# Antibody contacts on the helical face of a bacterial CcmI protein

## The arginine at the centre of the light-chain contact

One arginine on the target's helical surface stood out: several light-chain residues gathered around it, one of them an aspartate of opposite charge. The target was the C-type cytochrome biogenesis protein CcmI from Acidobacteriota, and the binder was an antibody Fv, a paired heavy-chain and light-chain variable domain. Both the structures and the affinity changes described here were computed, not measured, and experiments might disagree with them.

Target sequence: MIAGLILAIAAFVYTFWPENSFASQRQKTRLDYLLERKEQLYENLRDLNFEYRAGKYPEEDYAAQRAVLESEAAQLLSEIDYLQQA

Starting design, heavy-chain then light-chain: VH: EVQLVESGGGLVQPGGSLRLSCAASGFTFSRGGYHWVRQAPGKGLEWVASINLFIDDTYYADSVKGRFTISADTSKNTAYLQMNSLRAEDTAVYYCARNISSPSLLLFSPFGYWGQGTLVTVSS VL: DIQMTQSPSSLSASVGDRVTITCRASQSIFPDLAWYQQKPGKAPKLLIYSASTLQSGVPSRFSGSRSGTDFTLTISSLQPEDFATYYCQQYLDAPLTFGQGTKVEIK

A model of the two together, with the target as the first chain:
Amino acid sequence: MIAGLILAIAAFVYTFWPENSFASQRQKTRLDYLLERKEQLYENLRDLNFEYRAGKYPEEDYAAQRAVLESEAAQLLSEIDYLQQA
Amino acid sequence: EVQLVESGGGLVQPGGSLRLSCAASGFTFSRGGYHWVRQAPGKGLEWVASINLFIDDTYYADSVKGRFTISADTSKNTAYLQMNSLRAEDTAVYYCARNISSPSLLLFSPFGYWGQGTLVTVSS
Amino acid sequence: DIQMTQSPSSLSASVGDRVTITCRASQSIFPDLAWYQQKPGKAPKLLIYSASTLQSGVPSRFSGSRSGTDFTLTISSLQPEDFATYYCQQYLDAPLTFGQGTKVEIK
Repeated sequence: MIAGLILAIAAFVYTFWPENSFASQRQKTRLDYLLERKEQLYENLRDLNFEYRAGKYPEEDYAAQRAVLESEAAQLLSEIDYLQQA
Repeated sequence: EVQLVESGGGLVQPGGSLRLSCAASGFTFSRGGYHWVRQAPGKGLEWVASINLFIDDTYYADSVKGRFTISADTSKNTAYLQMNSLRAEDTAVYYCARNISSPSLLLFSPFGYWGQGTLVTVSS
Repeated sequence: DIQMTQSPSSLSASVGDRVTITCRASQSIFPDLAWYQQKPGKAPKLLIYSASTLQSGVPSRFSGSRSGTDFTLTISSLQPEDFATYYCQQYLDAPLTFGQGTKVEIK
């Protein structure tokens, strides 16, 4: 009897739970995570450029690492833009 | 179809202020970079200021630090250059420019798009 | 600060000539070098970015190359519409800097 009542309550809550509230919370958490990764990525770009400008970085290694960061930036910024428009 | 239009130039006395506007249209991106580049009569190009709207960073030439402020309103696709404490050596055509692509994949990007400029004359 | 030194300051050439303009950076900046063309009374126009990548709509007679910190803009066969002033620019780091310009004049 108690187990059946708990399941019925859970099914009712699940059926009538405002989906927009849950989806909005998940998007906010995802966006916060992506914004933190963006900050780290641009810090890495600044450090890479600083070391290259200081002459401590071979040109080929700079180009390779910058290409990796650019690829990651493109994916990250595209998803951030999508979530901020939605 | 991409267009940048500067406005707000004119004649101003030394010590005065002006605000330049750069209205952007036809771009597929609302963020990215805005840049101001000036050219004194008969002289070369001089970078003045940049804003990177992905990281909200601003950058200034030493000759204008503390006097000029770059800003942007992404909802209006418009950038601004507030120029205070103007000097005779600030006399120039001021160009607005934007990066070649979006999203910006670098801290700085080449200037793919340019307006036709607005003249600022600082003279008594 | 990264200094960009262009040479020559001006040159005279005839239609059909091969023209080269050089730009030297005071430190390593590759690939963050752009070339711009400016005609009198007009805004600059991007020709080349990333040292050697041709901007869309720019004629193939324009090319860019690099040796170390020396960058070269080449016009393989000068046309009447190519008489202009050319600027290099580094965009690795602020302050962003232009070369002083090279004026290409009709001979």

Residues were numbered sequentially along each chain. The arginine was target Arg53, contacted by light-chain Ile2, Gln27, Leu92 and Asp93. Nearby, light-chain Asp32 formed a salt bridge with target Arg66. The heavy-chain placed a run of leucines, Leu105 to Leu107 in its third loop, along target Tyr42, Arg46, Glu70 and Ala73, while its second loop reached target Lys38 and Leu77. This starting antibody was the first working design.

## Light-chain loops around Tyr52, Arg53 and Arg66

The first mutant carried heavy-chain Tyr34Lys, heavy-chain Leu107Ile and light-chain Phe30Ala. Tyr34 had no steady target contact, Leu107 lay against target Tyr42, Leu45 and Arg46, and Phe30 made a backbone hydrogen bond to target Tyr52 and packed on Glu59. Predicted affinity was essentially unchanged, and the working design stayed in place. Ile107 lost its steady contacts, but Ala30 kept the backbone hydrogen bond and now touched target Tyr52 and Tyr62. That bond probably survived because it does not depend on the phenylalanine ring.

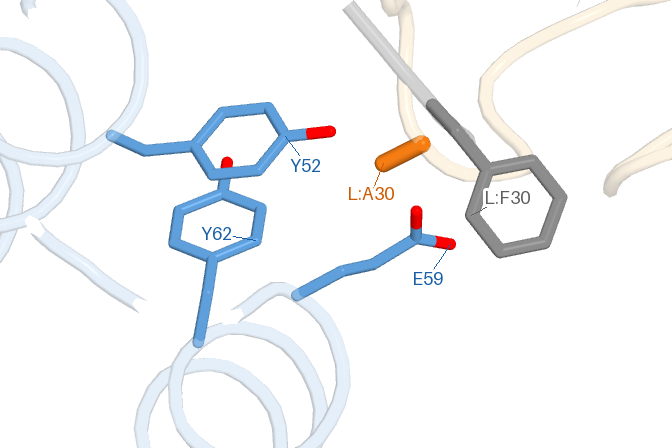
Light-chain Phe30Ala near target Tyr52, Glu59 and Tyr62, with the old side chain gray, the new one orange and target residues blue. Only one of the repeated predictions is pictured each time, with dashes for its possible hydrogen bonds; the text follows the consensus of the predictions, so the two can differ.

Another mutant combined heavy-chain Ser104Ile with light-chain Asp32Leu and Leu92Tyr. Ser104 had only grazed target Leu77, Asp32 was paired with target Arg66, and Leu92 packed on target Asn49 and Arg53. Predicted affinity was much lower, so the working design was kept. The model could not place the mutant reliably, leaving its new contacts unknown. Losing the negative charge opposite Arg66 may have contributed.

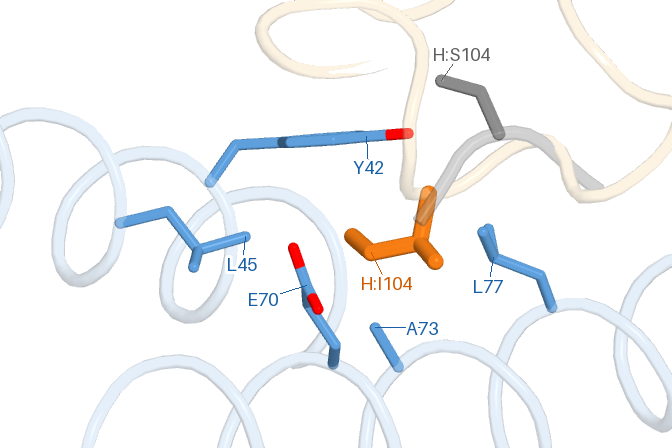
Heavy-chain Ser104Ile with target Tyr42, Leu45, Glu70, Ala73 and Leu77.

Light-chain Ile29Tyr, Asp32Asn and Asp93Leu were then tested together. Ile29 made slight contact with target Tyr52, while Asp32 and Asp93 formed salt bridges with target Arg66 and Arg53 respectively. Much lower predicted affinity was the result, and the substitutions were dropped. No trustworthy pose was available. Leucine at 93 offers Arg53 neither a charge nor a polar group, which is one possible cause among the three changes.

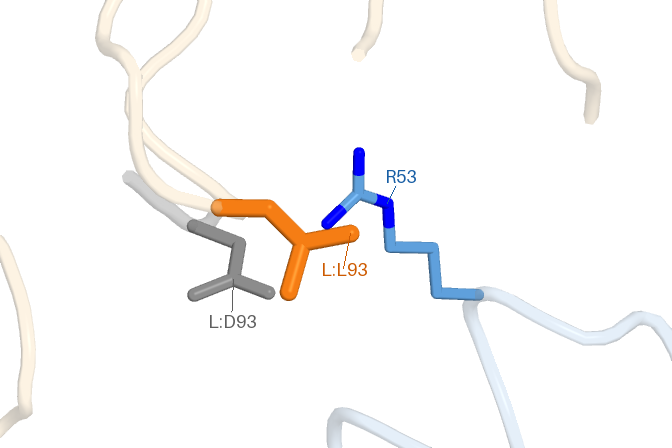
Light-chain Asp93Leu beside target Arg53, with the mutant laid onto the earlier design's pose.

The mutant with heavy-chain Arg31Val, heavy-chain Ser104Arg and light-chain Leu92Val altered two residues at the edge and one in the light-chain contact. Arg31 brushed target Asp81 and Gln84, Ser104 lightly met target Leu77, and Leu92 packed on target Asn49 and Arg53. Its predicted affinity was lower, and the working design did not change. The new contacts could not be modelled with confidence. Valine is smaller than leucine and may have filled the space at 92 less well.

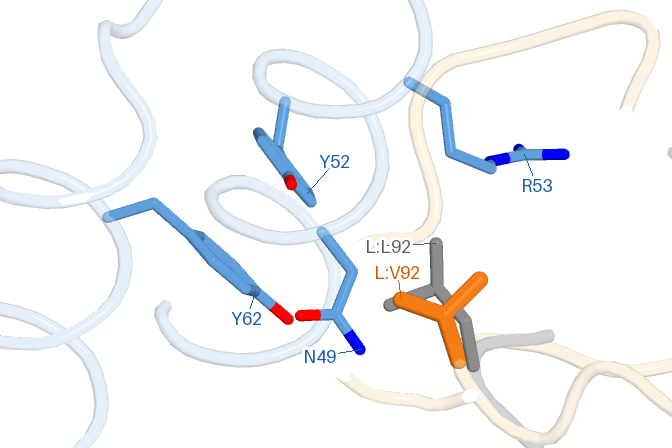
Light-chain Leu92Val with target Asn49, Tyr52, Arg53 and Tyr62.

## The heavy-chain leucines and the light-chain first loop

Heavy-chain Asp57Tyr, Leu105Gln and Leu106Lys came next. Asp57 had no steady target contact, Leu105 packed on target Ala73, and Leu106 packed on target Arg66 and Glu70. Predicted affinity was much lower, and none of the three was carried forward. The predicted pose was too uncertain to interpret. Exchanging two greasy leucines for polar side chains probably weakened the nonpolar contact, although Tyr57 could also have contributed.

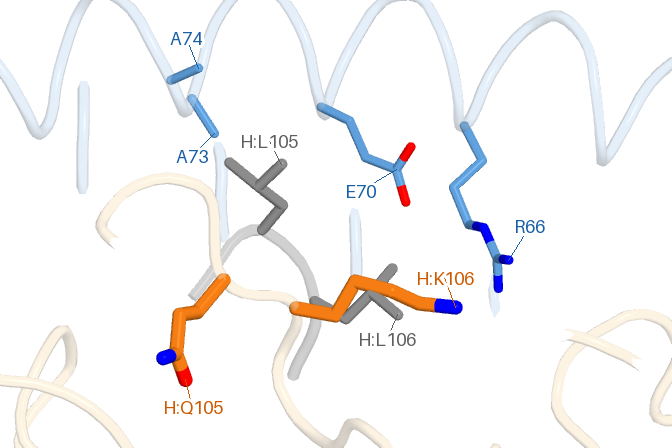
Heavy-chain Leu105Gln and Leu106Lys near target Arg66, Glu70, Ala73 and Ala74, with the mutant laid onto the earlier design's pose.

More conservative changes were joined in heavy-chain Leu107Ile with light-chain Leu92Ile and Asp93Glu. Leu107 packed on target Tyr42, Leu45 and Arg46; Leu92 on target Asn49 and Arg53; Asp93 was salt-bridged to target Arg53. Predicted affinity was about the same, so the working design remained. Ile107 still met target Tyr42 and Arg46, Ile92 added target Tyr52 to its former contacts, and Glu93 kept the salt bridge. Each replacement preserved the character of the original side chain, nonpolar or acidic, which likely explains the tolerance.

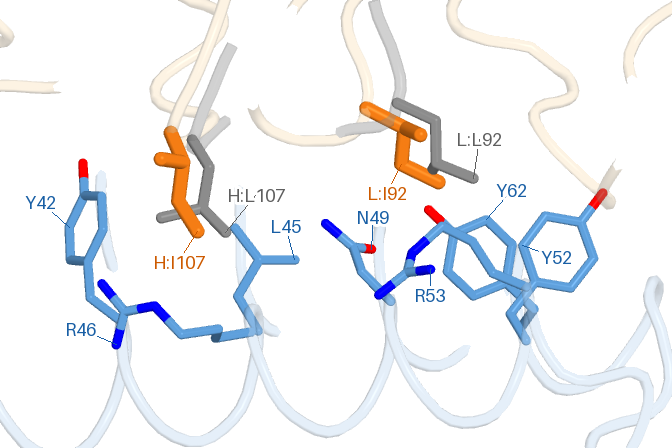
Light-chain Leu92Ile and heavy-chain Leu107Ile with target Tyr42, Leu45, Arg46, Asn49, Tyr52, Arg53 and Tyr62.

Three neighbours in the light-chain first loop changed in the mutant with Gln27Asp, Ser28Leu and Phe30Arg. Gln27 had hydrogen-bonded to target Arg53, Ser28 packed on target Tyr52, and Phe30 joined target Tyr52 and Glu59. This lowered predicted affinity, and the working design was retained. Charge alone might have favored Asp27 near Arg53 and Arg30 near Glu59. Without a reliable pose, the result stayed unexplained.

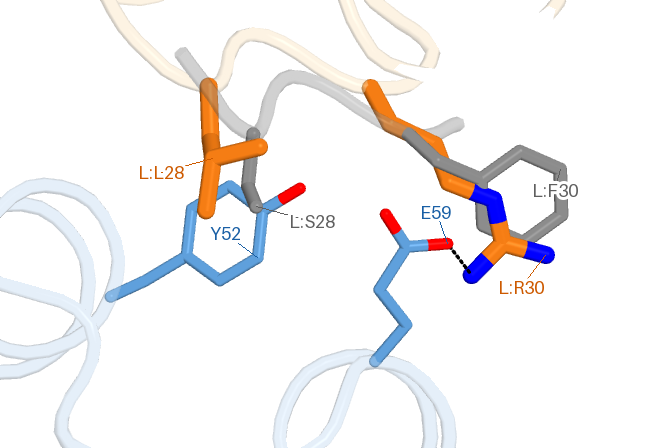
Light-chain Phe30Arg and Ser28Leu near target Tyr52 and Glu59.

## The heavy-chain first and second loops and light-chain position 93

Heavy-chain Arg31Tyr and Asp57Glu were combined with light-chain Asp93Tyr. Arg31 only skimmed target Asp81 and Gln84, Asp57 had no steady contact, and Asp93 held target Arg53 through a salt bridge. Predicted affinity was much higher, and this mutant became the working design. Tyr31 packed on target Leu77 and Asp81 and hydrogen-bonded to Gln84. Glu57 formed a salt bridge with target Arg46, and Tyr93 packed on target Asn49 and Arg53 while hydrogen-bonding to their backbones. Heavy-chain Phe54 also gained packing on target Lys38, Tyr42 and Ile80, though light-chain Phe30 lost its backbone bond to Tyr52. The new opposite-charge pair at Glu57 was a plausible contributor, but the three effects were not separated.

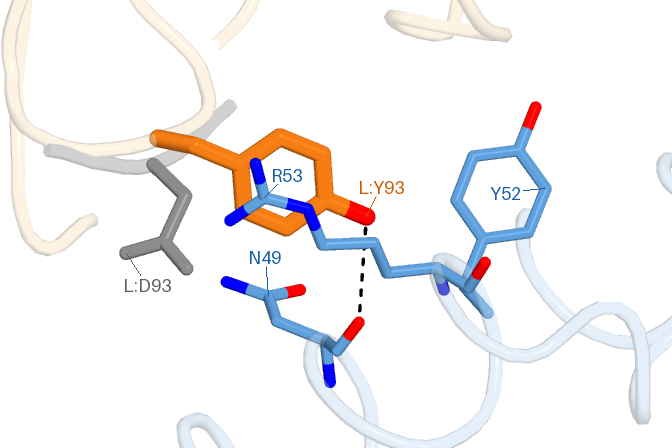
Light-chain Asp93Tyr with target Asn49, Tyr52 and Arg53.

From this new working design, heavy-chain Asp56Gly and Ser101Gly were paired with light-chain Tyr93Asp. Neither heavy-chain residue had a steady target contact, whereas Tyr93 engaged target Asn49 and Arg53. Predicted affinity was much lower, and the working design stood. Asp93 recovered its salt bridge with Arg53, and light-chain Phe30 regained its backbone bond to Tyr52. Heavy-chain Phe54 lost target Ile80, and light-chain Gln27 lost its hydrogen bond to Arg53. These mixed changes did not account for so large a drop.

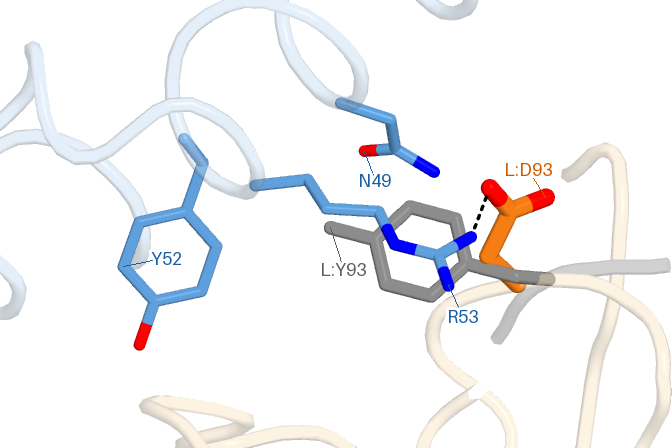
Light-chain Tyr93Asp with target Asn49, Tyr52 and Arg53.

A further mutant held heavy-chain Tyr31Asp, heavy-chain Leu107Val and light-chain Phe30Tyr. Tyr31 contacted target Leu77, Asp81 and Gln84; Leu107 had slight contacts around target Tyr42 to Asn49; Phe30 packed among target Tyr52, Glu59, Tyr62, Ala63 and Arg66. Again predicted affinity was much lower, and nothing was carried over. The pose was unreliable, but an aspartate at 31 would put negative charge near target Asp81, a likely source of repulsion.

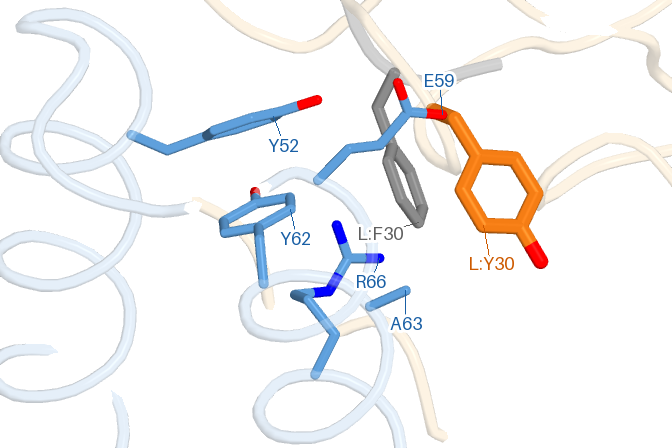
Light-chain Phe30Tyr with target Tyr52, Glu59, Tyr62, Ala63 and Arg66.

Heavy-chain Asn99Asp and Ser101Gly were next joined with light-chain Tyr93Asp. Asn99 and Ser101 had no steady contacts, and Tyr93 met target Asn49 and Arg53 as before. Predicted affinity was higher, making this mutant the working design. Asp93 restored the salt bridge to Arg53, light-chain Phe30 regained its backbone bond to Tyr52, and heavy-chain Leu107 packed on target Arg46. Asp99 and Gly101 still touched nothing steadily. The earlier mutant with Asp56Gly shared both Ser101Gly and Tyr93Asp, so the contrast suggests that Gly56 was harmful, Asp99 was helpful, or both. The contacts did not show why.

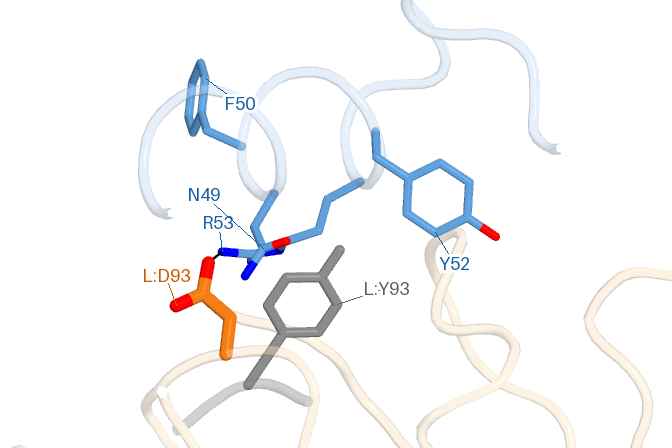
Light-chain Tyr93Asp with target Asn49, Phe50, Tyr52 and Arg53.

## The leucine run against Tyr42, Arg66 and Glu70

Against the updated working design, heavy-chain Leu105Phe and Leu106Asp were combined with light-chain Asp32Tyr. Leu105 made a backbone hydrogen bond to target Tyr42 and packed on Ala73, Ala74 and Leu77. Leu106 packed on target Leu45, Arg66 and Glu70, and Asp32 was salt-bridged to Arg66. Predicted affinity was much lower, and the mutant was set aside. Phe105 did pack widely, from target Leu41 to Ala73, and Asp106 paired with Arg66. However, Asp106 also sat near the like-charged Glu70, a probable penalty, and Tyr32 offered Arg66 only a hydrogen bond.

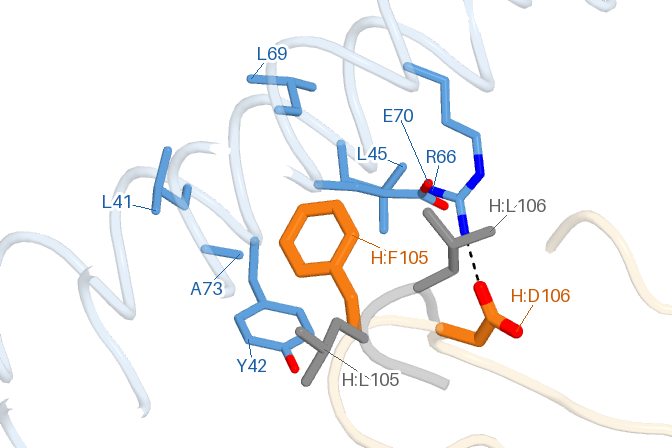
Heavy-chain Leu105Phe and Leu106Asp with target Leu41, Tyr42, Leu45, Arg66, Leu69, Glu70 and Ala73.

Leu105Phe recurred with light-chain Phe30Trp and Asp32Gln. The residues replaced were heavy-chain Leu105, set against target Tyr42, Ala73, Ala74 and Leu77; Phe30, at target Tyr52 and Glu59; and Asp32, paired with target Arg66. Once more predicted affinity was much lower, leaving the working design as it was. Trp30 spread over more target residues, including Tyr62 and Ala63, and Gln32 hydrogen-bonded to Arg66. Phe105, though, retained only slight contact with Arg66, so its bulk may have fitted poorly in the leucine's place.

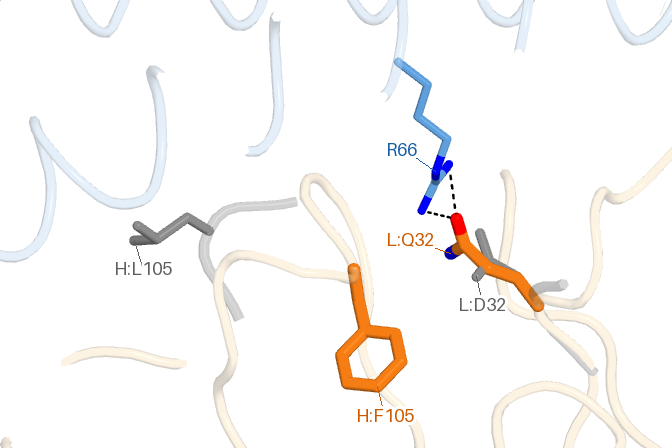
Heavy-chain Leu105Phe and light-chain Asp32Gln near target Arg66, with the old binder laid onto the new pose.

Heavy-chain Leu105Asn and Leu106Arg were tried with light-chain Phe30Tyr. The two leucines covered the target surface from Tyr42 to Leu77, and Phe30 contacted target Tyr52 and Glu59. Predicted affinity was much lower, and the working design persisted. Asn105 kept the backbone bond to Tyr42 but lost Leu77, while Tyr30 preserved the contacts of Phe30. Arg106 formed a salt bridge with target Glu70 yet lay near Arg66, where like charges probably offset some of the gain.

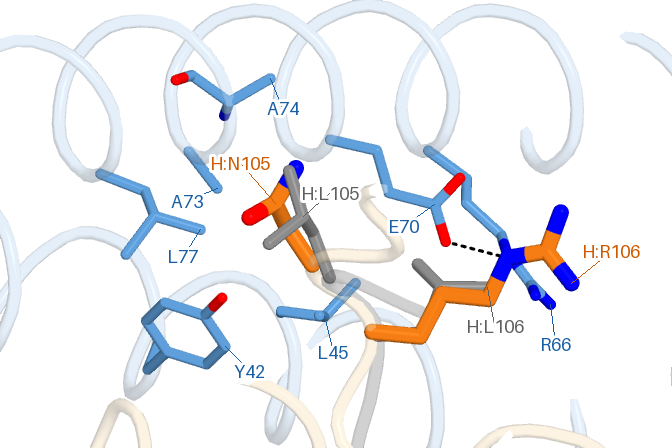
Heavy-chain Leu105Asn and Leu106Arg with target Tyr42, Leu45, Arg66, Glu70, Ala73, Ala74 and Leu77.

The mutant with heavy-chain Leu105Ala, heavy-chain Leu107Gln and light-chain Asp93Asn replaced the contact of Leu105 with target Tyr42, Ala73, Ala74 and Leu77, that of Leu107 with target Leu45 and Arg46, and the salt bridge from Asp93 to target Arg53. Predicted affinity fell far below that of the working design, which was kept. The modelled position was not dependable. Alanine has much less nonpolar surface than leucine, a likely but unisolated part of the loss.

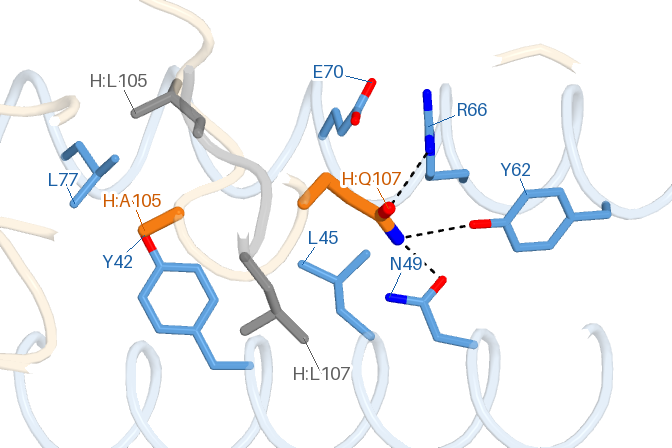
Heavy-chain Leu107Gln and Leu105Ala with target Tyr42, Leu45, Asn49, Tyr62, Arg66, Glu70 and Leu77.

## The heavy-chain edge near Lys38 and Asp81

Heavy-chain Tyr31Phe, Phe54Leu and Ser104Arg were introduced together. Tyr31 packed on target Leu77 and Asp81 and hydrogen-bonded to Asp81. Phe54 made a backbone hydrogen bond to target Lys38 and packed on Leu77, and Ser104 lightly touched Glu70. Predicted affinity was lower, and the working design was unchanged. Leu54 kept the backbone bond and Arg104 gained a salt bridge with Glu70, but Phe31 had no steady contact and Leu105 lost its backbone bond to Tyr42. Phenylalanine lacks the tyrosine hydroxyl, so it could not replace the hydrogen bond to Asp81, a probable part of the loss.

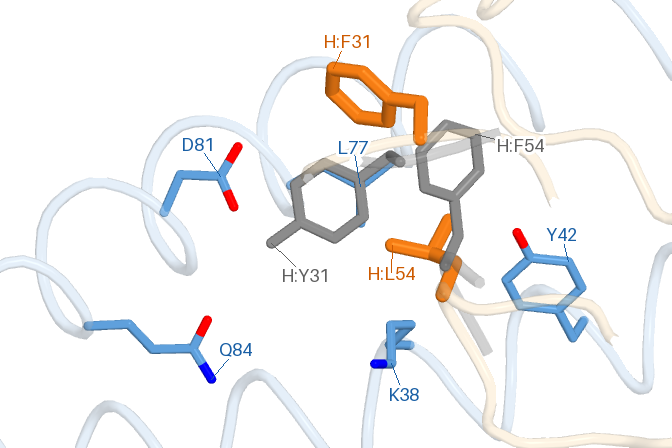
Heavy-chain Phe54Leu and Tyr31Phe with target Lys38, Tyr42, Leu77, Asp81 and Gln84.

## The complete interface

The best design overall was therefore the mutant that introduced heavy-chain Asn99Asp and Ser101Gly and returned light-chain 93 to aspartate. It differed from the starting antibody by heavy-chain Arg31Tyr, Asp57Glu, Asn99Asp and Ser101Gly. Its predicted affinity was much higher than that of the start, and its modelled interface was moderately confident.

Final design, heavy-chain then light-chain: VH: EVQLVESGGGLVQPGGSLRLSCAASGFTFSYGGYHWVRQAPGKGLEWVASINLFIDETYYADSVKGRFTISADTSKNTAYLQMNSLRAEDTAVYYCARDIGSPSLLLFSPFGYWGQGTLVTVSS VL: DIQMTQSPSSLSASVGDRVTITCRASQSIFPDLAWYQQKPGKAPKLLIYSASTLQSGVPSRFSGSRSGTDFTLTISSLQPEDFATYYCQQYLDAPLTFGQGTKVEIK

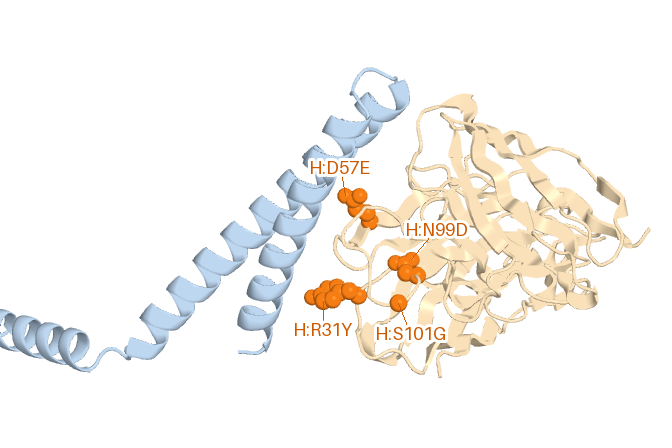
The whole final complex, with the target pale blue, the binder pale orange and the side chains that differ from the start shown as orange spheres.

## What this target wants from a binder

The predictions favored acidic light-chain residues facing the target's arginines. At 93, aspartate and glutamate appeared interchangeable opposite Arg53. Tyrosine also occurred in a much improved mutant, so acid was not strictly required there. At 32, every replacement of aspartate opposite Arg66 accompanied a large predicted loss, though always alongside other substitutions.

Along the heavy-chain third loop, they favored medium-sized nonpolar side chains. Leucine at 105 and 106 was never improved upon by polar, charged, smaller or aromatic substitutes, but these too were tested only in combinations. Isoleucine was tolerated at heavy-chain 107 and light-chain 92, while mutants with valine at either position lost predicted affinity.

At the edge, tyrosine at heavy-chain 31 suited Leu77 and Asp81, and glutamate at 57 suited Arg46. Light-chain 30 tolerated alanine in the starting design, so a large ring there was not clearly needed.

What the predictions advised against was placing acid near Asp81 or Glu70, putting a base near Arg66, or trading the leucines for polar groups. They also cautioned against counting a new salt bridge as a gain by itself: arginine at heavy-chain 104 and either charge at 106 formed one, yet those mutants had lower predicted affinity. Finally, residues without steady target contact still mattered, as the contrast between the Gly56 and Asp99 mutants suggested.